# Fitting a minibinder to sarcosine oxidase subunit gamma

An aspartate, following a glycine and a proline in a loop, puts a negative charge amid this site on sarcosine oxidase subunit gamma from Actinomycetes. The binder is a helical protein of 66 residues. All structures and binding outcomes here are computed predictions, not measurements.

Target: MSPLAGFDGVADGRLRVREVPFLRQTNVRADPDRVPSSLGLRLPVEPGTWLRSGEADVLWLGPDEWLVIGDADLPRSEDMAVTDVSAQRTTLLVAGPGARDLLAHGCSLDLHPSVFGPGRCAQTMLARAQVILVAREDDEFRVLVRASFARYLADWIIDAAVDY

Starting binder: SLEEQRKERYKKWAEKMKKFLKEEGPEVGFTKEEIEELLQIADHPDKMSEYWSNPLLNEVLKHILK

Computed backbone of the complex, before any changes:
């Protein structure tokens, strides 16, 4: 089932880490000049940003590529490639006042809130894993990691959490 | 055909990038080293999507895509 079956996570006063299992994930690729204005889904246009659209979060992955996390009615269109990628990445929640310090142990991005605050996302490395890092409200982050690296990254996070 | 449109789109973006970088790059604040890096990316449009995480590329794309 989940690559993280049996992962207990972290829960203390400064740090919460757990799996967010079974998120529906949909990749959208389209020419930004041809996306119909009648699309019921809002697509972020600023690089490295995400927005909430209905029941889904929509992440900018590139000038013609988005990741939709959650349930969304995506219309059929000859101008869009829409692919279910729910199995490609596992999602970890990393939250709390210590979350940025924890992530900084393995990430070279500037994670200061003035640079990487709510509404930002980035494709980057965390330790030795490729991830999509999503900054949500109040020091809550989603870390989307390739499923084959999910246990590695979970173990890395547990080890890093001991030292913060 | 969507794949053919995507490949043609990246070729057009790469051409716009090269022109922008050569004509306006230093004036908007890109260093010589940054321009050289970005020109290397633009010379291989078939691999451009591998660099969507690159903040320099994203900054150039803001200038050439409206």
């Amino acid at each position: 089932m989940s690559p993280l079956a049996g992962f207990d996570g972290v829960a203390d006063g400064r740090l919460r880490v757990r799996e967010v299992p079974f998120l529906r994930q949909t990749n959208v690729r389209a020419d930004p000049d041809r996306v119909p204005s009648s699309l019921g889904l809002r697509l972020p246009v600023e690089p490295g940003t995400w927005l909430r659209s209905g029941e889904a979060d929509v992440l900018w992955l590139g000038p013609d590529e988005w990741l939709v996390i959650g349930d969304a009615d995506l219309p059929r269109s000859e101008d869009m490639a829409v692919t279910d990628v729910s199995a490609q990445r596992t999602t970890l929640l990393v939250a709390g006042p210590g979350a940025r310090d924890l992530l900084a142990h393995g990430c070279s991005l500037d994670l200061h809130p003035s640079v990487f605050g709510p509404g930002r996302c980035a494709q980057t490395m965390l330790a030795r894993a490729q991830v999509i890092l999503v900054a949500r409200e109040d020091d809550e982050f989603r870390v989307l990691v390739r499923a084959s690296f999910a246990r590695y990254l979970a173990d890395w996070i547990i080890d890093a959490a001991v030292d913060y | 055909s969507l794949e053919e449109q995507r490949k043609e789109r990246y070729k057009k973006w790469a051409e716009k990038m090269k022109k922008f970088l050569k004509e306006e790059g230093p004036e908007v604040g890109f260093t010589k080293e940054e321009i050289e890096e970005l020109l290397q990316i633009a010379d291989h449009p078939d691999k451009m999507s591998e660099y969507w995480s690159n903040p320099l590329l994203n900054e150039v794309l803001k200038h050439i895509l409206k």

That aspartate is the target's D64. Substitutions are always in the binder, and the partners they touch belong to the target.

## Helix 1 and its neighbours

Trial 1. Binder Q5 grazes target R34, and P26 has no lasting partner. Does Q5->R + P26->E improve binding over the starting design?

Result: No, predicted binding is on a par, so neither is kept. R5 gains a salt bridge to target D79 and a hydrogen bond to E78's backbone, but repulsion from R34 may offset them. E26 touches nothing consistently.

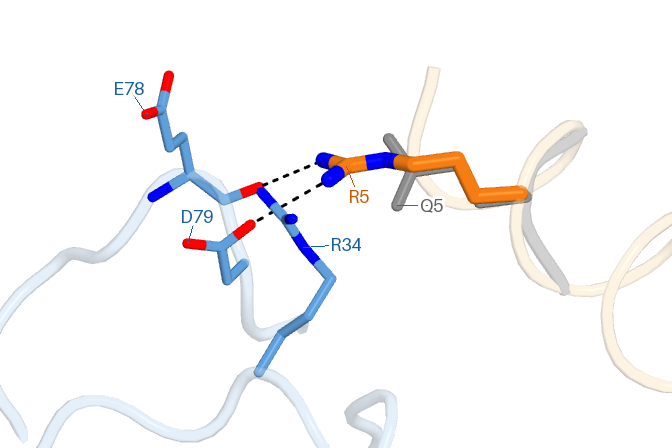
Q5->R near target R34, E78 and D79, with the old side chain gray, the new one orange and the target blue. These views use one predicted model apiece and draw its polar contacts as dashes; a bond that most other predictions lack is treated as absent in the text.

Trial 2. Binder L2 rests against target D79, M80 and A81, while W52 covers target L61, G62 and P63. What is the verdict on L2->K + W52->Y?

Result: Unfavourable, with weaker predicted binding. K2 only hydrogen-bonds to target M80's backbone, and Y52 misses target L61. Lost nonpolar contact at either position could be responsible.

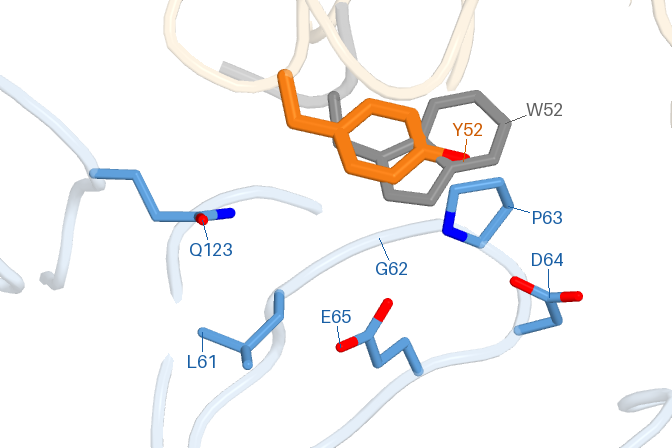
W52->Y beside target L61 through E65.

Trial 3. Binder Y10 lies against target D64 and hydrogen-bonds to it, while L65 brushes P63. Does Y10->A + L65->Y leave binding intact?

Result: No, predicted binding suffers badly, and no reliable complex emerges. Alanine lacks tyrosine's ring and hydroxyl, though the bulkier Y65 may also contribute.

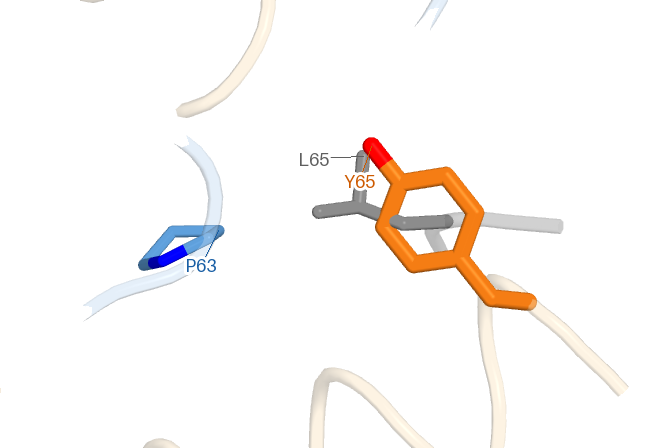
L65->Y near target P63, overlaid on the earlier design's pose.

Trial 4. Binder L2 meets target D79 through A81, and N58 meets P47 and W60. What is the net effect of L2->K + N58->I?

Result: A net loss in predicted binding. I58 keeps its partners, and K2 hydrogen-bonds to the backbones of target S77 and M80. Burying lysine's charge may be costly, and binder K62 also loses its salt bridge to target E46.

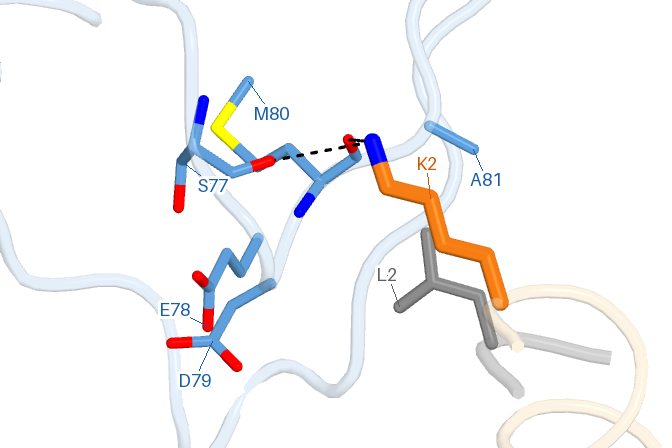
L2->K beside target S77 through A81.

Trial 5. Binder Q5 skims target R34, while W13 spans P32, P63 and D64. If Q5->R + W13->Y were the only difference, would binding stay the same?

Result: No, it is predicted to increase, making this the best design so far. R5 forms salt bridges with target D31 and D79, and binder R9 gains one with D31. Y13 touches only target P63. Since R5 brought no gain alongside E26, the smaller ring may help the arginines settle against the acids.

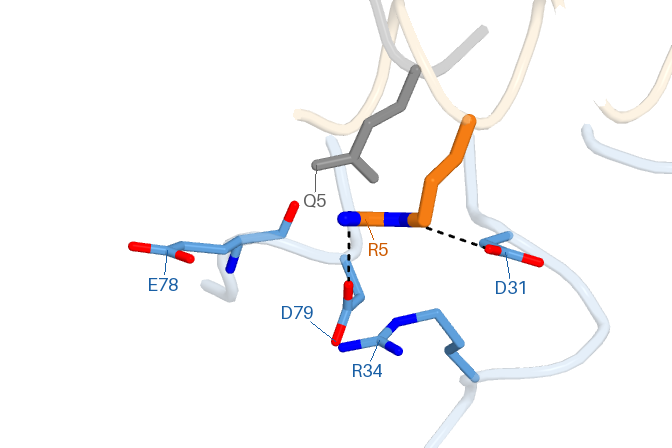
Q5->R among target D31, R34, E78 and D79.

Trial 6. Binder R5 now pairs with target D31 and D79, and Y10 with D64. Does R5->W + Y10->R improve on the best design so far?

Result: No, predicted binding declines sharply, leaving no trustworthy pose. Tryptophan cannot form R5's salt bridges, and arginine, despite complementing D64's charge, may fit poorly in tyrosine's place.

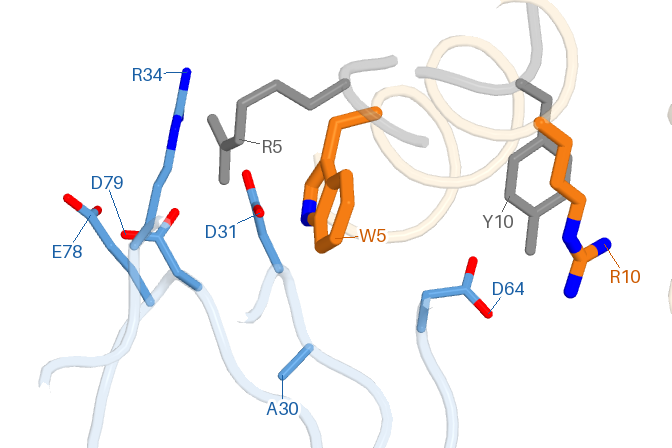
R5->W + Y10->R near target D31, D64 and D79.

## Helix 3, the loop and the helix 1 contacts

Trial 7. Binder I35, in helix 2, makes no regular contact, while N58 sits against target P47 and W60. What is the verdict on I35->L + N58->Q?

Result: Favourable: predicted binding improves, and both carry forward. Q58 keeps the same partners and L35 has none. Binder R6 no longer sits near the like-charged target R29, but the contacts offer no clear explanation.

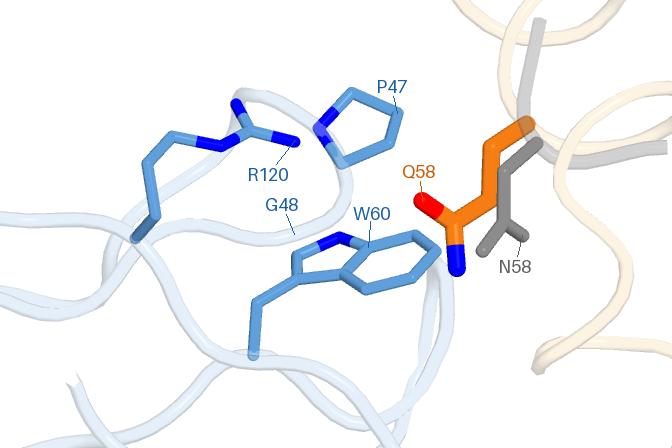
N58->Q beside target P47 and W60.

Trial 8. Binder L2 now reaches target A30 and D31 too, Y13 touches P63, and W52 covers target L61 through P63. Does L2->K + Y13->V + W52->I leave binding intact?

Result: No, predicted binding is severely impaired, with no dependable placement. Short, branched side chains probably cannot replace broad rings, and K2 has already appeared in weaker variants.

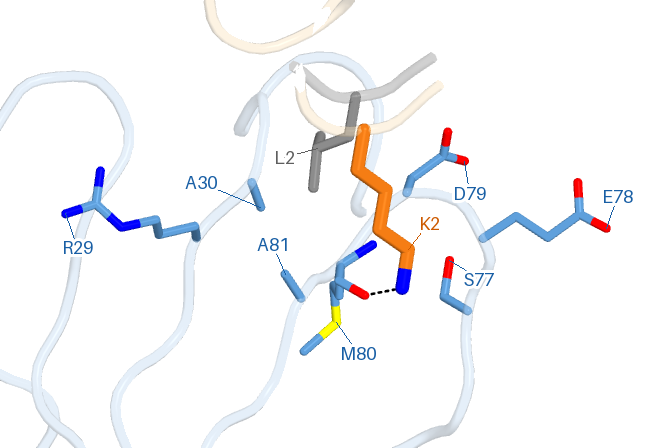
L2->K near target R29, A30 and S77 through A81.

Trial 9. Binder Y13 and W52 both lean on target P63, with W52 extending over G62 and L61. What is the net effect of Y13->W + W52->F?

Result: A net loss in modelled binding. F52 falls short of target L61. W13 regains target P32 and D64, yet binder R5 and R9 lose their salt bridges to D31, supporting the idea that tyrosine accommodates them better.

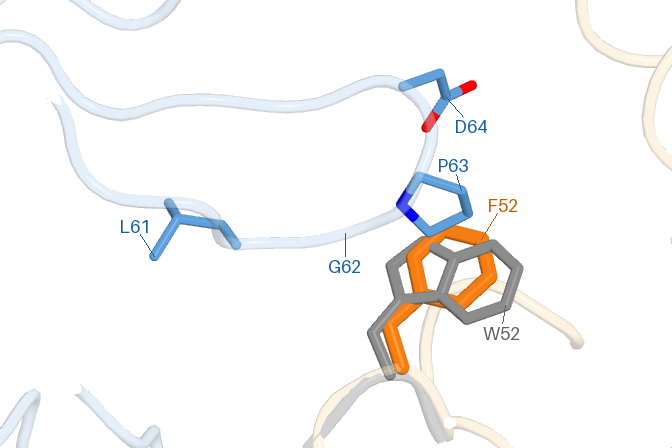
W52->F beside target L61 through D64.

Trial 10. Binder L2 lies between target A30 and M80, and W52 across target L61 through P63. If L2->F + W52->F were the only difference, would binding stay the same?

Result: No, it is predicted to fall steeply. F2 reaches target R29 but leaves D31, M80 and A81, while F52 again misses target L61. Shape seems to matter beyond hydrophobicity alone.

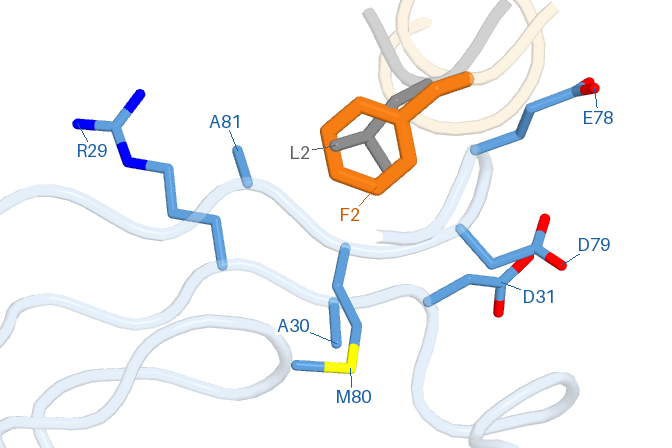
L2->F near target R29 through D31 and E78 through A81.

Trial 11. Binder S53 touches target Q123, while K62 lies against P47, near the positive R120. Does S53->L + K62->R improve on the best design so far?

Result: No, predicted binding declines. L53 adds target L61 and I132, and R62 hydrogen-bonds to P47's backbone while staying near R120. These extra contacts leave the loss unexplained.

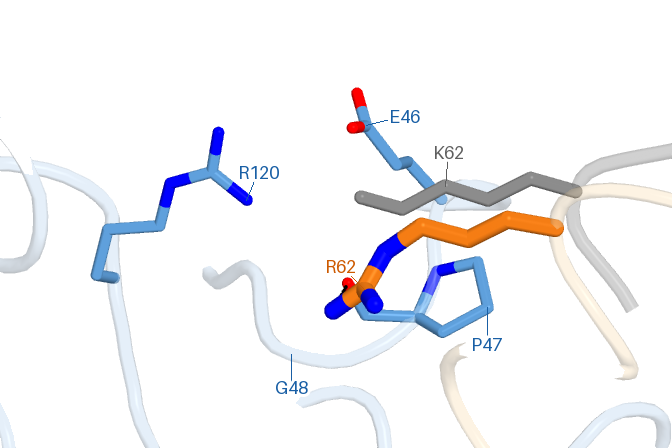
K62->R near target E46, P47, G48 and R120.

Trial 12. Binder R6 only brushes target D64, and S49 and L56 have no consistent partners. What is the verdict on R6->A + S49->E + L56->A?

Result: Favourable, with stronger predicted binding, and all are kept. E49 forms a salt bridge with target R29, which binder L2 now touches too. A6 still brushes D64, and A56 has no partner. Trading positive charge for negative near R29 plausibly helps, though no substitution is tested alone.

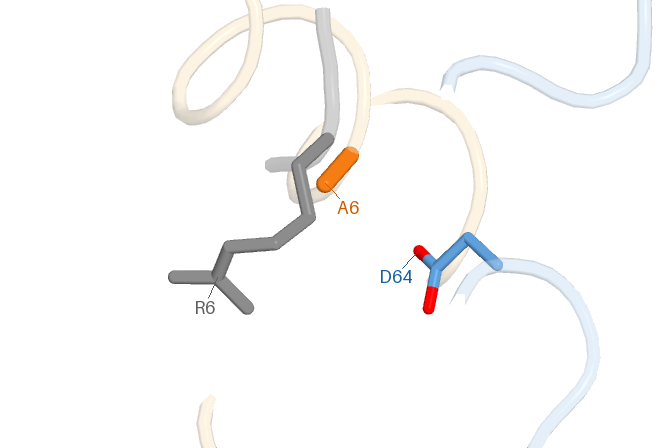
R6->A beside target D64.

## Around the target's acidic loop and its flanks

Trial 13. Binder Y10 hydrogen-bonds to target D64, and K62 rests against P47. Does Y10->F + K62->A leave binding intact?

Result: No, predicted binding is greatly impaired. Both replacements keep those neighbours, but F10 cannot make the hydrogen bond, and binder R9 loses its close packing with D64. The missing hydroxyl is the likeliest cause, although A62 may share responsibility.

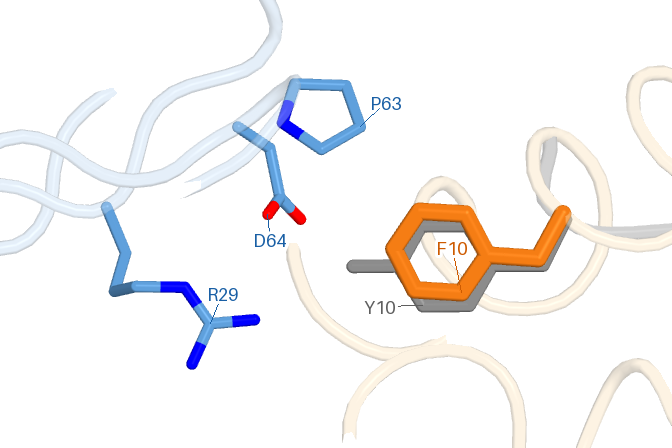
Y10->F near target R29, P63 and D64.

Trial 14. Binder S53 contacts target Q123, while P55 has no regular partner. What is the net effect of S53->E + P55->E?

Result: A net loss in predicted binding. E53 forms a salt bridge with target R146 and a backbone hydrogen bond with Q130, and E55 hydrogen-bonds to T124. However, binder L2 loses target R29 and A81, and binder E49 nears the like-charged D64. The new bonds may compromise the fit elsewhere.

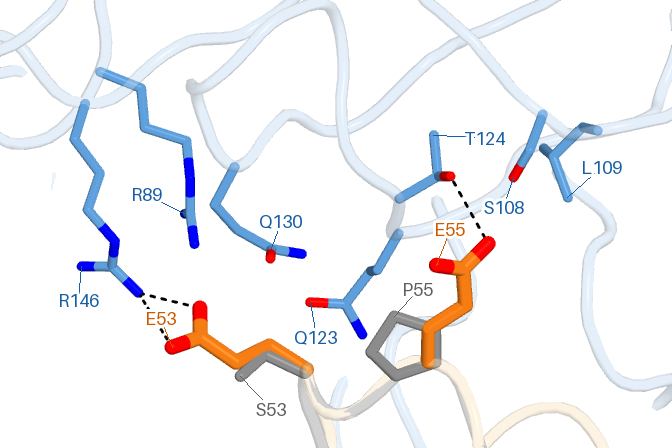
S53->E + P55->E near target T124, Q130 and R146, with the old binder overlaid on the new pose.

Trial 15. Binder E49 pairs with target R29, Q58 touches P47 and W60, and the binder's own L61 touches W60. If E49->R + Q58->K + L61->F were the only difference, would binding stay the same?

Result: Yes, predicted binding is about the same, and the best design so far stands. R49 sits near the like-charged R29 but forms salt bridges with target D64 and E65. K58 keeps its partners, and F61 moves to target P63. Position 49 can apparently find a partner with either charge.

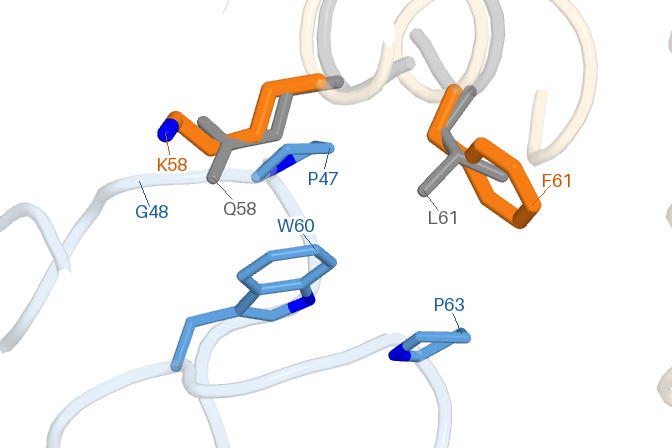
Q58->K + L61->F near target P47, W60 and P63.

Trial 16. Binder L2 nestles between target R29 through D31 and D79 through A81, while H44 and L57 lack stable contacts. Does L2->F + H44->N + L57->F improve on the best design so far?

Result: No, predicted binding declines. F2 touches target R29, A30 and D64, abandoning D31 and D79 through A81, which suggests a poor fit for the ring. N44 and F57 gain no partners, but could act indirectly.

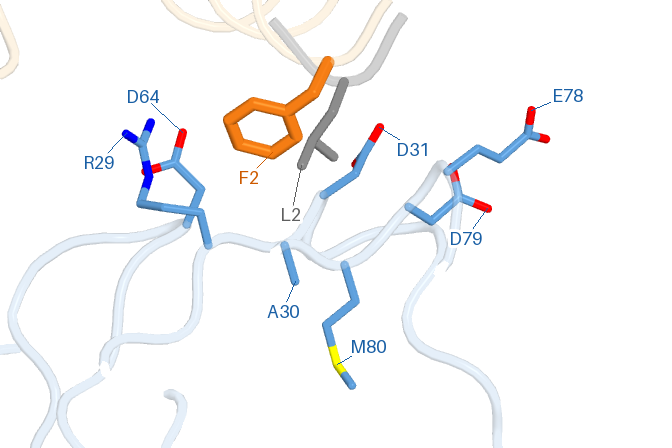
L2->F near target R29, A30, D64 and M80.

Trial 17. Binder R9 forms salt bridges with target D31 and D64, and Y10 hydrogen-bonds to D64. What is the verdict on R9->Y + Y10->F?

Result: Unfavourable, with far weaker predicted binding and no credible pose. Removing both the charge and the hydroxyl probably leaves D64 without adequate polar partners.

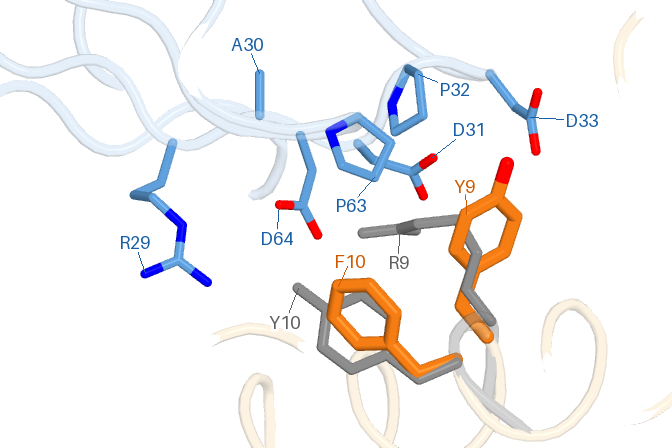
R9->Y + Y10->F near target D31, P32 and D64, overlaid on the earlier design's pose.

Trial 18. Binder L2 lies between target A30 and M80, R9 links D31 and D64, and L65 skims P63. Does L2->I + R9->M + L65->I leave binding intact?

Result: No, expected binding drops heavily. I2 loses target R29 through D31, M9 touches P63 and D64 without salt bridges, and I65 settles against P47 and P63. Added nonpolar contact seemingly cannot repay the lost charge pairing and packing.

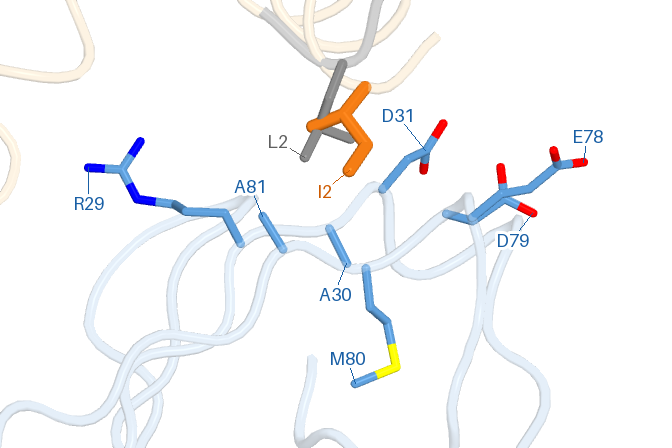
L2->I near target R29 through D31 and E78 through A81.

Trial 19. Binder R5 links target D31 and D79, and W52 covers target L61 through P63. What is the net effect of R5->F + W52->M?

Result: A large net loss in predicted binding. The binder shifts, with F5 against target D31, P32 and D64, and M52 against W60. Binder R9 also loses its salt bridge to D31. Both replaced residues may help hold the binder in place.

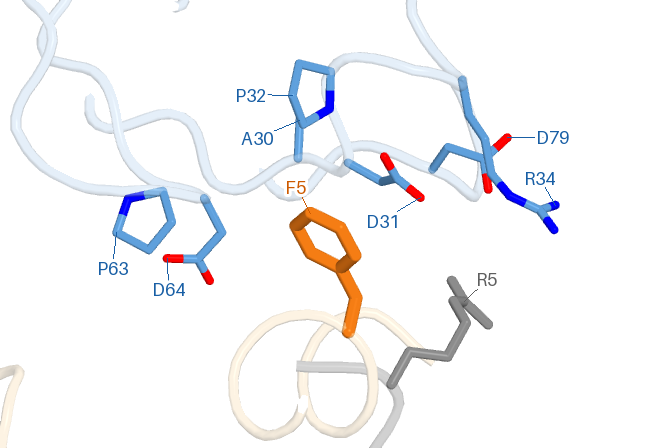
R5->F near target D31, P32, D64 and D79.

## What the target wants

The overall best comes from trial 12 and carries Q5->R + R6->A + W13->Y + I35->L + S49->E + L56->A + N58->Q. It is predicted to bind far better than the start, with a confidently modelled interface.

Final binder: SLEERAKERYKKYAEKMKKFLKEEGPEVGFTKEELEELLQIADHPDKMEEYWSNPALQEVLKHILK

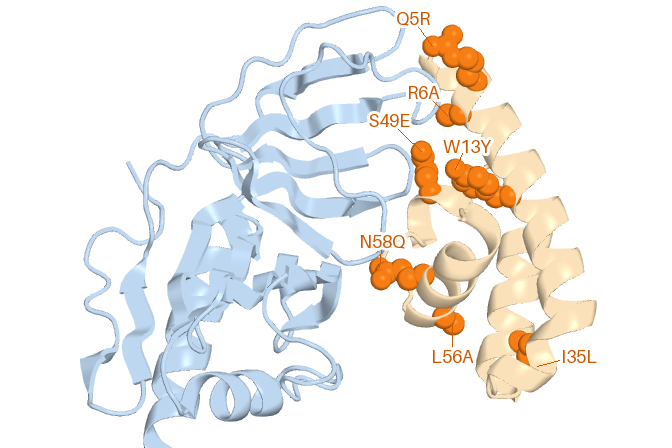
The final complex, with the target pale blue, the binder pale orange and side chains that differ from the start as orange spheres.

Substitutions came in groups, so individual preferences are inferred. The predictions favor binder arginines at 5 and 9 to engage target D31, D79 and D64, and tyrosine at 10 to hydrogen-bond to D64. They favor leucine at 2 between target A30 and M80, tyrosine at 13 against P63, and tryptophan at 52 across target L61 through P63.

At the edges, the predictions support a small residue at binder position 6, a charged one at 49, serine at 53, and Q58 and K62 against target P47. They argue against shrinking W52, replacing L2, removing the charges and hydroxyl that meet the target's aspartates, or adding peripheral contacts at the expense of this central fit.